The target was a TIGR02444 family protein from an unclassified Brevundimonas.

Target sequence: MSATGFWDWALEAYGRAGVAEACVDLQDRHGQCVPLLLWAAWIASRDESASDDTLEAACDIARAWDETTLDALRALRRKLKSPHPDIEAGARLDVRQKTIELERRAERHLMQALETLPREAAPGADTLQTLVAVTRVWSPVTPRKELQTLTACLSA

Starting minibinder sequence: SSEIPRLLEKLLEEGKINEAHLYVFNTKLLVLESIVESRGDVSEEEFEERLASAIREFEEFVDSLRDRLSPEEIEEVKRAYRRLVREER

Folding the sequences together gives this model.
């Protein structure tokens, strides 16, 4: 496993102060896709850019994966927060933790798929601009303030 | 092992951490898993450096929660993680 691959980069990025918190906020409150955001930040960090066709492909892959896999895992995780009168809390929470693990593994696989997409050299690539570019394809609303927060945490 | 996940869910249920904190904790557990999976593909020196870094970053994150967690809870989580690292070596 290379220290310069996307998955390895993403693991390191999660450890930077504030990054994971910003990612969860973007995902849970603003409907964004964290693997896509980190992918955009990663390619920008490599002085690369993605064509419109690549951005559309990235979003198509992520949307299909969310629709078939991640959405269901997230819904189950959220439902498992509530007590069930006939199931012990320890048993419910054990299942919840396994669901969270599956969610993270599913995100890992999505990130691995995104890594294969074509990119072009772009000296001086801007992280925020790349995040905005992908979110414009992903969703009707671009949460610029929250993307700025993520960008700031990544450059620290 | 199930020690860390059980502790984290207890803290979540008690309102001492939130879902964003749990996301961070689970991401850091994946970091450890990735390091262990890399054994044999990296030098022993690099492997040990990655483990040391993972421990430091995990403990720094737990320390960042000192306004939410008692000193005893902080130490319990750190100790559980160190046990997990030892088991995975």
């Amino acid at each position: 496993m290379s220290a310069t691959g996307f998955w390895d980069w993403a693991l390191e990025a999660y450890g930077r102060a504030g990054v994971a918190e910003a990612c969860v906020d973007l995902q849970d409150r603003h409907g964004q896709c964290v693997p896509l955001l980190l992918w955009a930040a990663w390619i920008a960090s490599r002085d690369e850019s993605a064509s419109d066709d690549t951005l559309e492909a990235a979003c198509d892959i992520a949307r299909a994966w969310d629709e078939t896999t991640l959405d269901a895992l997230r819904a189950l995780r959220r439902k498992l927060k509530s007590p069930h009168p006939d199931i012990e809390a320890g048993a419910r929470l054990d299942v919840r933790q396994k669901t969270i693990e599956l969610e993270r593994r599913a995100e890992r696989h999505l990130m691995q798929a995104l890594e294969t997409l074509p990119r072009e050299a772009a000296p001086g690539a801007d992280t925020l601009q790349t995040l905005v570019a992908v979110t414009r394809v992903w969703s009707p609303v671009t949460p610029r303030k929250e993307l700025q927060t993520l960008t700031a945490c990544l450059s620290a | 092992s199930s020690e860390i996940p059980r502790l984290l869910e207890k803290l979540l249920e008690e309102g001492k951490i939130n879902e964003a904190h749990l996301y961070v904790f689970n991401t850091k557990l994946l970091v450890l898993e990735s390091i262990v999976e890399s054994r044999g593909d990296v030098s022993e020196e690099e492997f040990e450096e990655r483990l040391a870094s993972a421990i430091r970053e995990f403990e720094e994150f737990v320390d960042s929660l000192r306004d939410r967690l008692s000193p005893e809870e902080i130490e319990e989580v750190k100790r559980a993680y160190r046990r997990l690292v030892r088991e995975e070596r």

Every structure and binding outcome described here was computed, not measured.

The first mutant was Pro5Gly/Glu19Pro. In the starting binder, Pro5 of helix 1 rested against the target's Gln97, and Glu19 of helix 2 formed salt bridges with its Lys81 and Arg96. The model suggested that the edits hindered recognition of the target, and the starting design remained the incumbent. The mutant could not be placed reliably on the target. Proline cannot form salt bridges and glycine offers little to pack against, so either edit may have contributed.

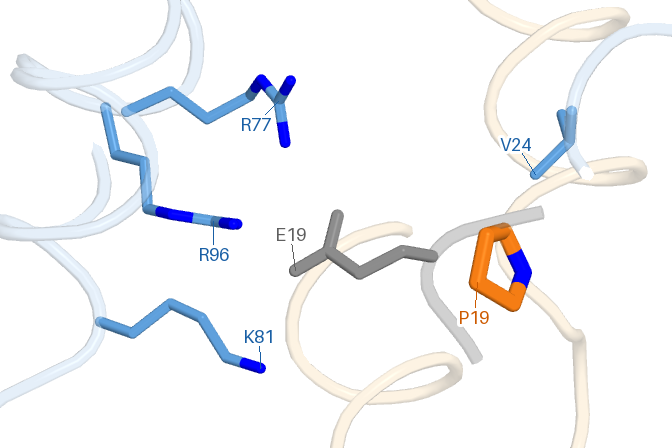
Glu19Pro near the target's Val24, Arg77, Lys81 and Arg96, with the old side chain gray, the new one orange and target residues blue. Only one of the repeated predictions is pictured each time, with dashes for its possible hydrogen bonds; some don't hold up in repeat predictions, and the text doesn't count them.

The next mutant was Tyr23Leu/Glu33Gln/Val42Ile. On helix 2, Tyr23 lay against the target's Tyr14 and Arg104, while Glu33 paired with its Arg105 but sat near the like charge of its Glu101. Val42, in a loop, had no lasting contact. With these edits in place, the binder was predicted to bind better, and it became the incumbent. Leu23 met the target's Arg77 and Arg104, Gln33 only grazed its Arg105, and Ile42 stayed clear. The binder's Glu19 lost its bridge to the target's Lys81. A smaller side chain at 23 or relief of repulsion at 33 may have helped, but the effects were not separated.

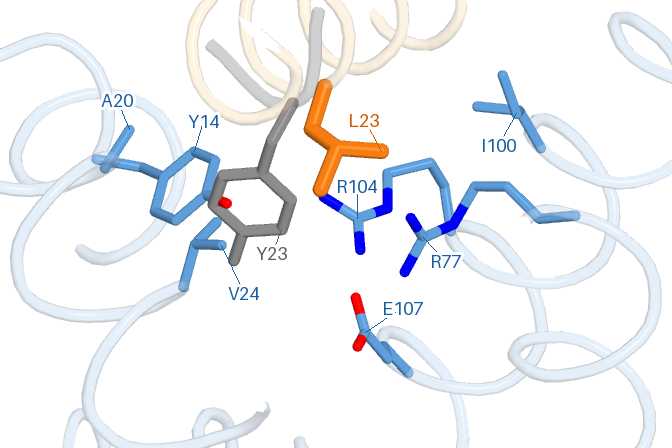
Tyr23Leu among the target's Tyr14, Ala20, Val24, Arg77, Ile100, Arg104 and Glu107.

Asn18Asp changed a binder loop residue that only brushed the target's Glu21. The edit greatly improved predicted binding and was carried forward. Asp18 made no persistent contact, but the binder shifted. Its Ala20 left the target's Ala20, Glu21 and Val24, while its Leu12, Leu23 and Val24 settled against the target's Lys81, Val24 and Glu21, respectively. Repulsion between the new carboxylate and the target's Glu21 may have favored this seating, although no direct contact explained the gain.

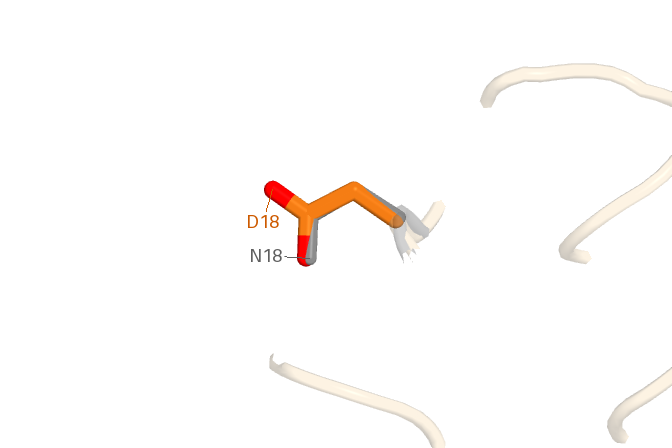
Asn18Asp, with the old binder laid onto the new pose and no target residue close enough to draw.

Asn26Trp/Ser34Leu enlarged two side chains on helix 2. Asn26 had lightly touched the target's Ile100 and Arg104, and Ser34 had rested on its Leu11. The modelled interface was much less stable, and the incumbent stood. Trp26 spread across the target's Gln97, Ile100, Glu101 and Arg104, and Leu34 reached its Trp7 and Arg108. However, the binder's Leu12, Leu30 and Val31 lost their hold on the target's Lys81, Leu11 and Gly15, respectively. The added bulk may have made new contacts at the cost of better ones.

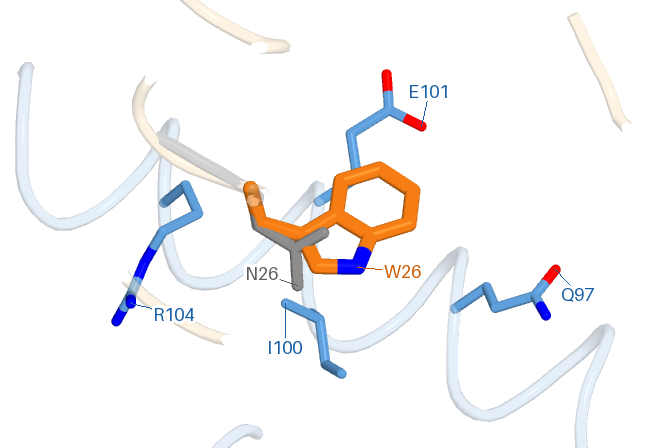
Asn26Trp beside the target's Gln97, Ile100, Glu101 and Arg104, with the old binder laid onto the new pose.

In Leu12Ile/Glu57Arg, the edits fell on helices 1 and 3, where Leu12 had packed against the target's Lys81 and Glu57 against its loop residue Ala17. The prediction was for a better binder, and this mutant became the incumbent. Both new residues kept the same partners, and the binder's Ala20 gained contact with the target's Asp28. A small adjustment in fit was possible, but the contacts did not show which edit mattered.

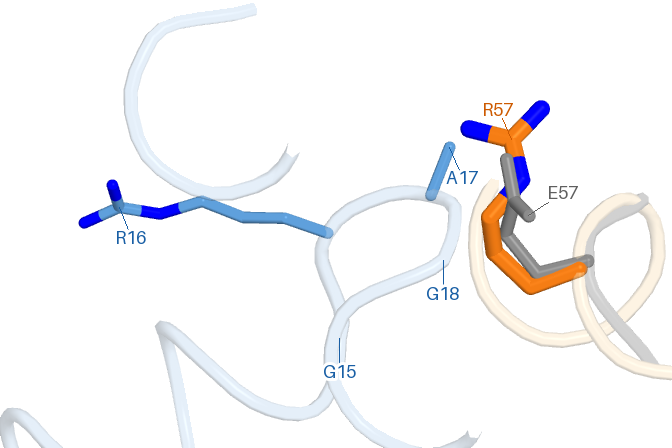
Glu57Arg beside the target's Gly15, Arg16, Ala17 and Gly18.

Leu30Ile altered a helix 2 residue that lay against the target's Trp7 and Leu11. In the model, the edit left the binder about as sticky toward the target as before, and it was not kept. Ile30 leaned on the target's Arg104 instead, and the backbone of the binder's Leu23 lost its hydrogen bond to that arginine. The position seemed to tolerate another aliphatic residue of equal size, with gains and losses roughly cancelling.

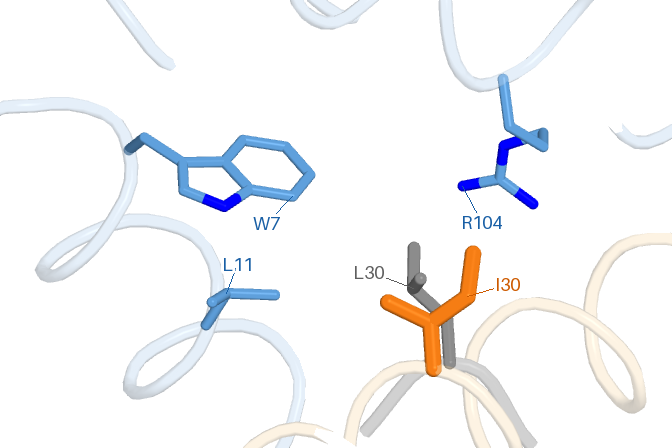
Leu30Ile with the target's Trp7, Leu11 and Arg104.

Asp18Asn/Leu22His/Thr27Ile followed. Asp18 had no regular partner, and Leu22 on helix 2 skimmed the target's Arg96 and Ile100. Thr27, on the same helix, packed against the target's Tyr14 and Ala20 and hydrogen-bonded to its Arg104. The model suggested poorer recognition, so the incumbent was retained. Asn18 remained free, His22 hydrogen-bonded to the target's Arg96, and the binder's Val24 gained contact with the target's Ala20. Ile27 preserved the packing but had no hydroxyl, and the hydrogen bonds from binder positions 23, 26 and 27 to the target's Arg104 all disappeared. That loss, or the reversal of Asn18Asp, could have explained the decline.

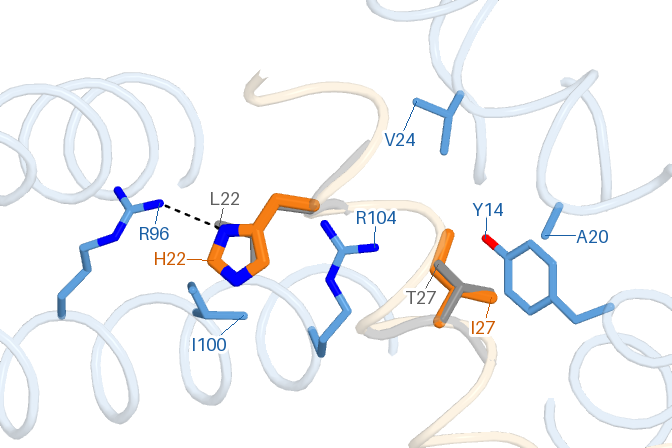
Thr27Ile and Leu22His with the target's Tyr14, Ala20, Val24, Arg96, Ile100 and Arg104.

Phe61Tyr added a hydroxyl to a helix 3 ring that rested against the target's Glu21. With tyrosine in place, the binder was expected to bind far worse, and the edit was dropped. Tyr61 touched the same glutamate, so the contacts did not account for the result. The hydroxyl may have been crowded, or buried without a hydrogen-bonding partner.

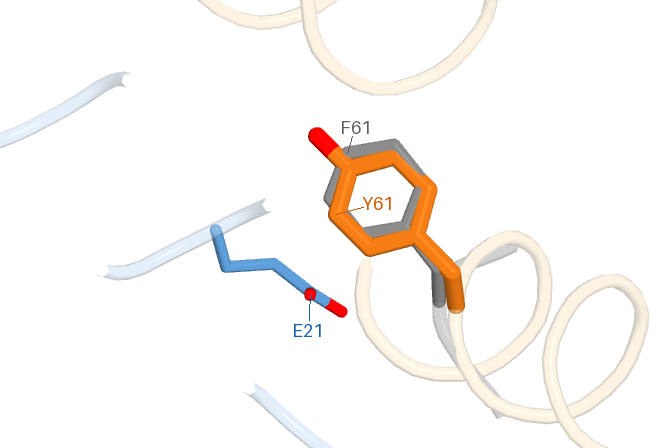
Phe61Tyr beside the target's Glu21.

Leu23Tyr/Asn26Gln returned to helix 2. Leu23 had nestled against the target's Val24 and Arg77, and both its backbone and Asn26 had hydrogen-bonded to the target's Arg104. The pair severely impaired predicted binding and was discarded. No dependable binding position emerged. Tyrosine had been accommodated in the starting design, but it may have been too large for the shifted arrangement; alternatively, the longer glutamine may have misplaced its amide.

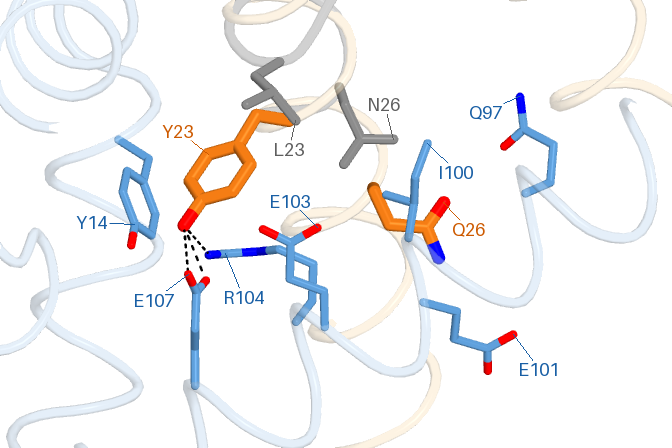
Leu23Tyr and Asn26Gln among the target's Tyr14, Gln97, Ile100, Glu101, Glu103, Arg104 and Glu107.

Thr27Ile/Phe61Tyr combined edits to the threonine that touched the target's Tyr14, Ala20 and Arg104 and the phenylalanine that touched its Glu21. The interface was predicted to be far less stable, leaving the incumbent unchanged. The model found no convincing complex. Since Phe61Tyr had been very costly alone, this mutant said little about Ile27.

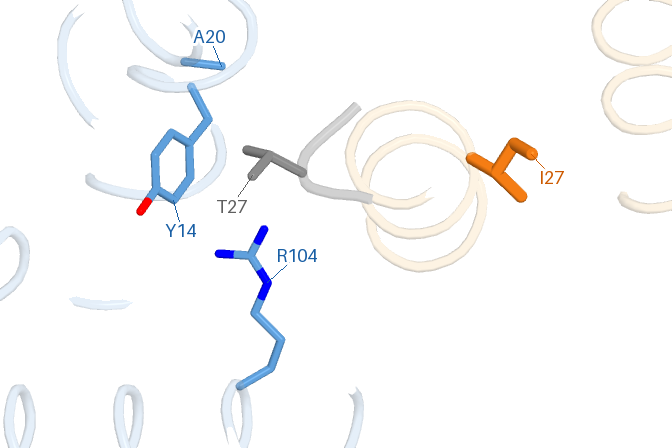
Thr27Ile near the target's Tyr14, Ala20 and Arg104, with the mutant laid onto the incumbent's pose.

Ser2Asn changed a loop residue near the binder's amino terminus that had no sustained contact with the target. It was computed to be a roughly neutral change and was not adopted. Asn2 also stayed off the target, which probably explained why this polar exchange mattered so little.

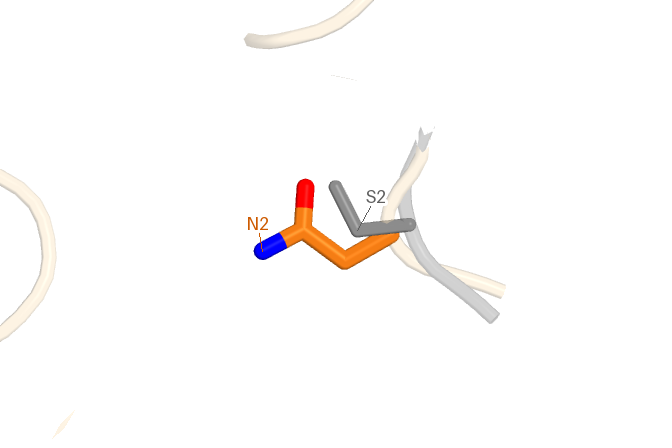
Ser2Asn, with no target residue near enough to draw.

The next mutant was Glu9Val/Leu22Val/Asn26Asp. Glu9 of helix 1 had packed against the target's Leu93 and Arg96 and formed a salt bridge with the latter. Leu22 had grazed the target's Arg96 and Ile100, and Asn26 had hydrogen-bonded to its Arg104. The edits made the modelled binder much less sticky, and the incumbent stayed. Val9 retained only the target's Leu93, and Val22 scarcely reached its Arg96. Asp26, despite its complementary charge, merely brushed the target's Arg104 and Ile100. The lost salt bridge and hydrogen bond were plausible causes, though neither was tested alone.

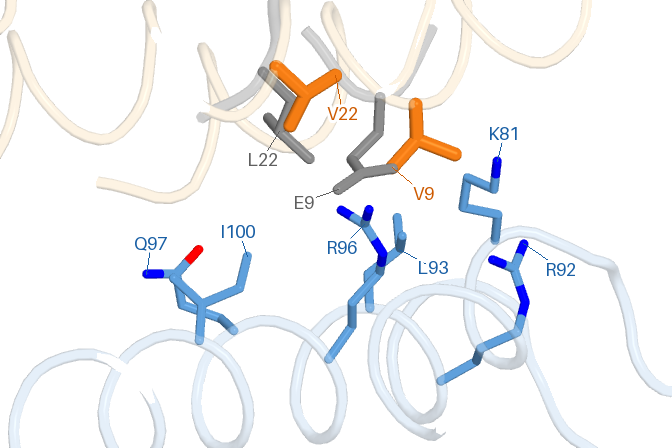
Glu9Val and Leu22Val with the target's Lys81, Arg92, Leu93, Arg96, Gln97 and Ile100.

Glu19Ala/Ala20Val/Thr27Ser lay wholly within helix 2. Glu19 had bridged the target's Arg77 and Arg96 and rested on its Lys81, Ala20 had met its Asp28, and Thr27 had engaged its Tyr14, Ala20 and Arg104. The model suggested that recognition was greatly hindered, and the mutant was set aside. Its position on the target was uncertain. Losing the charge at 19, crowding position 20 or removing the methyl group at 27 could each have contributed.

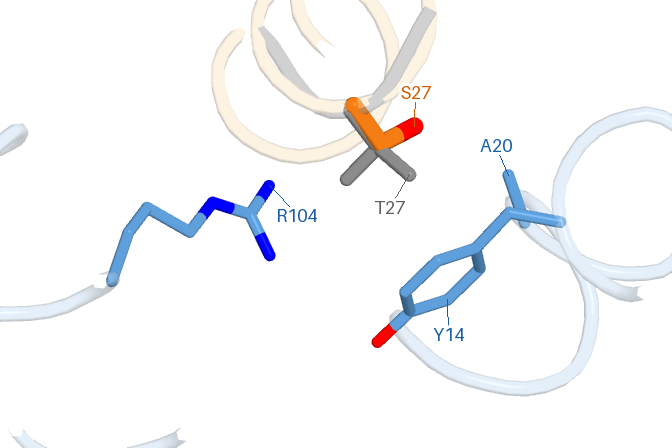
Thr27Ser near the target's Tyr14, Ala20 and Arg104, with the mutant laid onto the incumbent's pose.

In Leu30Phe/Ser34Glu, both original residues had touched the target's Leu11, and Leu30 had also touched its Trp7. With these edits in place, predicted binding was far worse, and the incumbent was kept. Phe30 lay against the target's Trp7, Arg104 and Arg105, while Glu34 hydrogen-bonded to its Trp7 and formed a salt bridge with its Arg108. The binder shifted, bringing its Asp18 near the like-charged Glu21 of the target. Its Glu13, Glu19 and Ala20 lost contacts with the target's Arg92, Lys81 and Asp28, respectively. Attractive local interactions had apparently come at the expense of the overall fit.

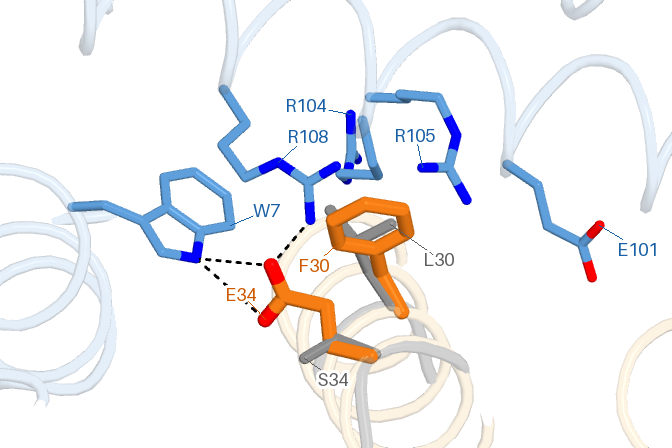
Leu30Phe and Ser34Glu with the target's Trp7, Glu101, Arg104, Arg105 and Arg108, with the old binder laid onto the new pose.

Leu30Phe/Ser53Leu again replaced the leucine facing the target's Trp7 and Leu11, along with a helix 3 serine that skimmed its Gly15. This combination sharply impaired computed binding and was not kept. Phe30 again met the target's Trp7, Arg104 and Arg105, and Leu53 found no stable partner. New contacts included a salt bridge from the binder's Glu37 to the target's Arg105, but the binder's Glu13 and Ala20 again parted from the target's Arg92 and Asp28. These repeated losses suggested that the ring at 30 disturbed the fit, although it was never tested alone.

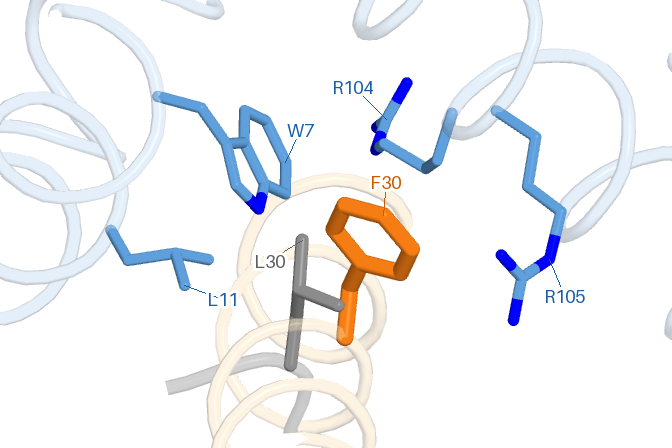
Leu30Phe with the target's Trp7, Leu11, Arg104 and Arg105.

The best design overall carried Leu12Ile/Asn18Asp/Tyr23Leu/Glu33Gln/Val42Ile/Glu57Arg. It was predicted to bind far better than the starting design, with a confidently modelled interface.

Final sequence: SSEIPRLLEKLIEEGKIDEAHLLVFNTKLLVLQSIVESRGDISEEEFEERLASAIRRFEEFVDSLRDRLSPEEIEEVKRAYRRLVREER

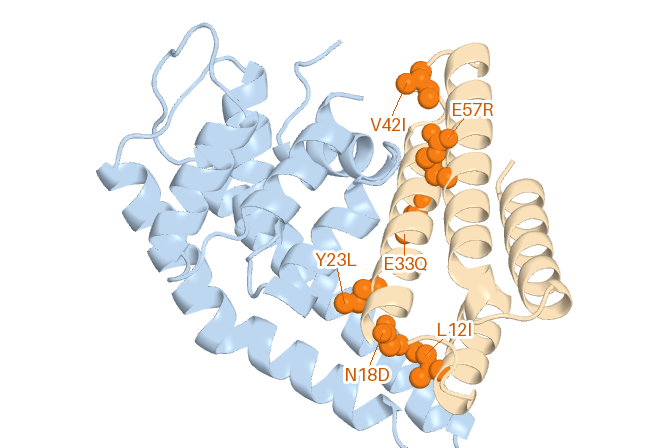
The final complex, with the target pale blue, the binder pale orange and side chains that differ from the start shown as orange spheres.

The predictions favored a binder whose helix 2 carried most of the interface through modestly sized side chains. These were Ala20 against the target's Asp28, Leu23 against its Val24 and Arg77, Val24 against its Glu21 and Val24, and Leu30, Val31 and Ser34 along the patch formed by its Trp7, Leu11, Tyr14 and Gly15. The binder's polar Asn26 and Thr27, together with the Leu23 backbone, hydrogen-bonded to the target's Arg104.

Around this core, the predictions favored complementary charges: the binder's Glu9, Glu13 and Glu19 faced the target's basic patch of Arg77, Arg92 and Arg96, and its Lys28 paired with the target's Glu21. Single edits gave the clearest evidence, supporting aspartate over asparagine at binder position 18 and phenylalanine over tyrosine at 61. Combined edits argued more tentatively against removing the acids at 9 and 19, replacing Asn26 or Thr27, or adding bulk at 23, 30 and 34, even where a larger side chain made new contacts.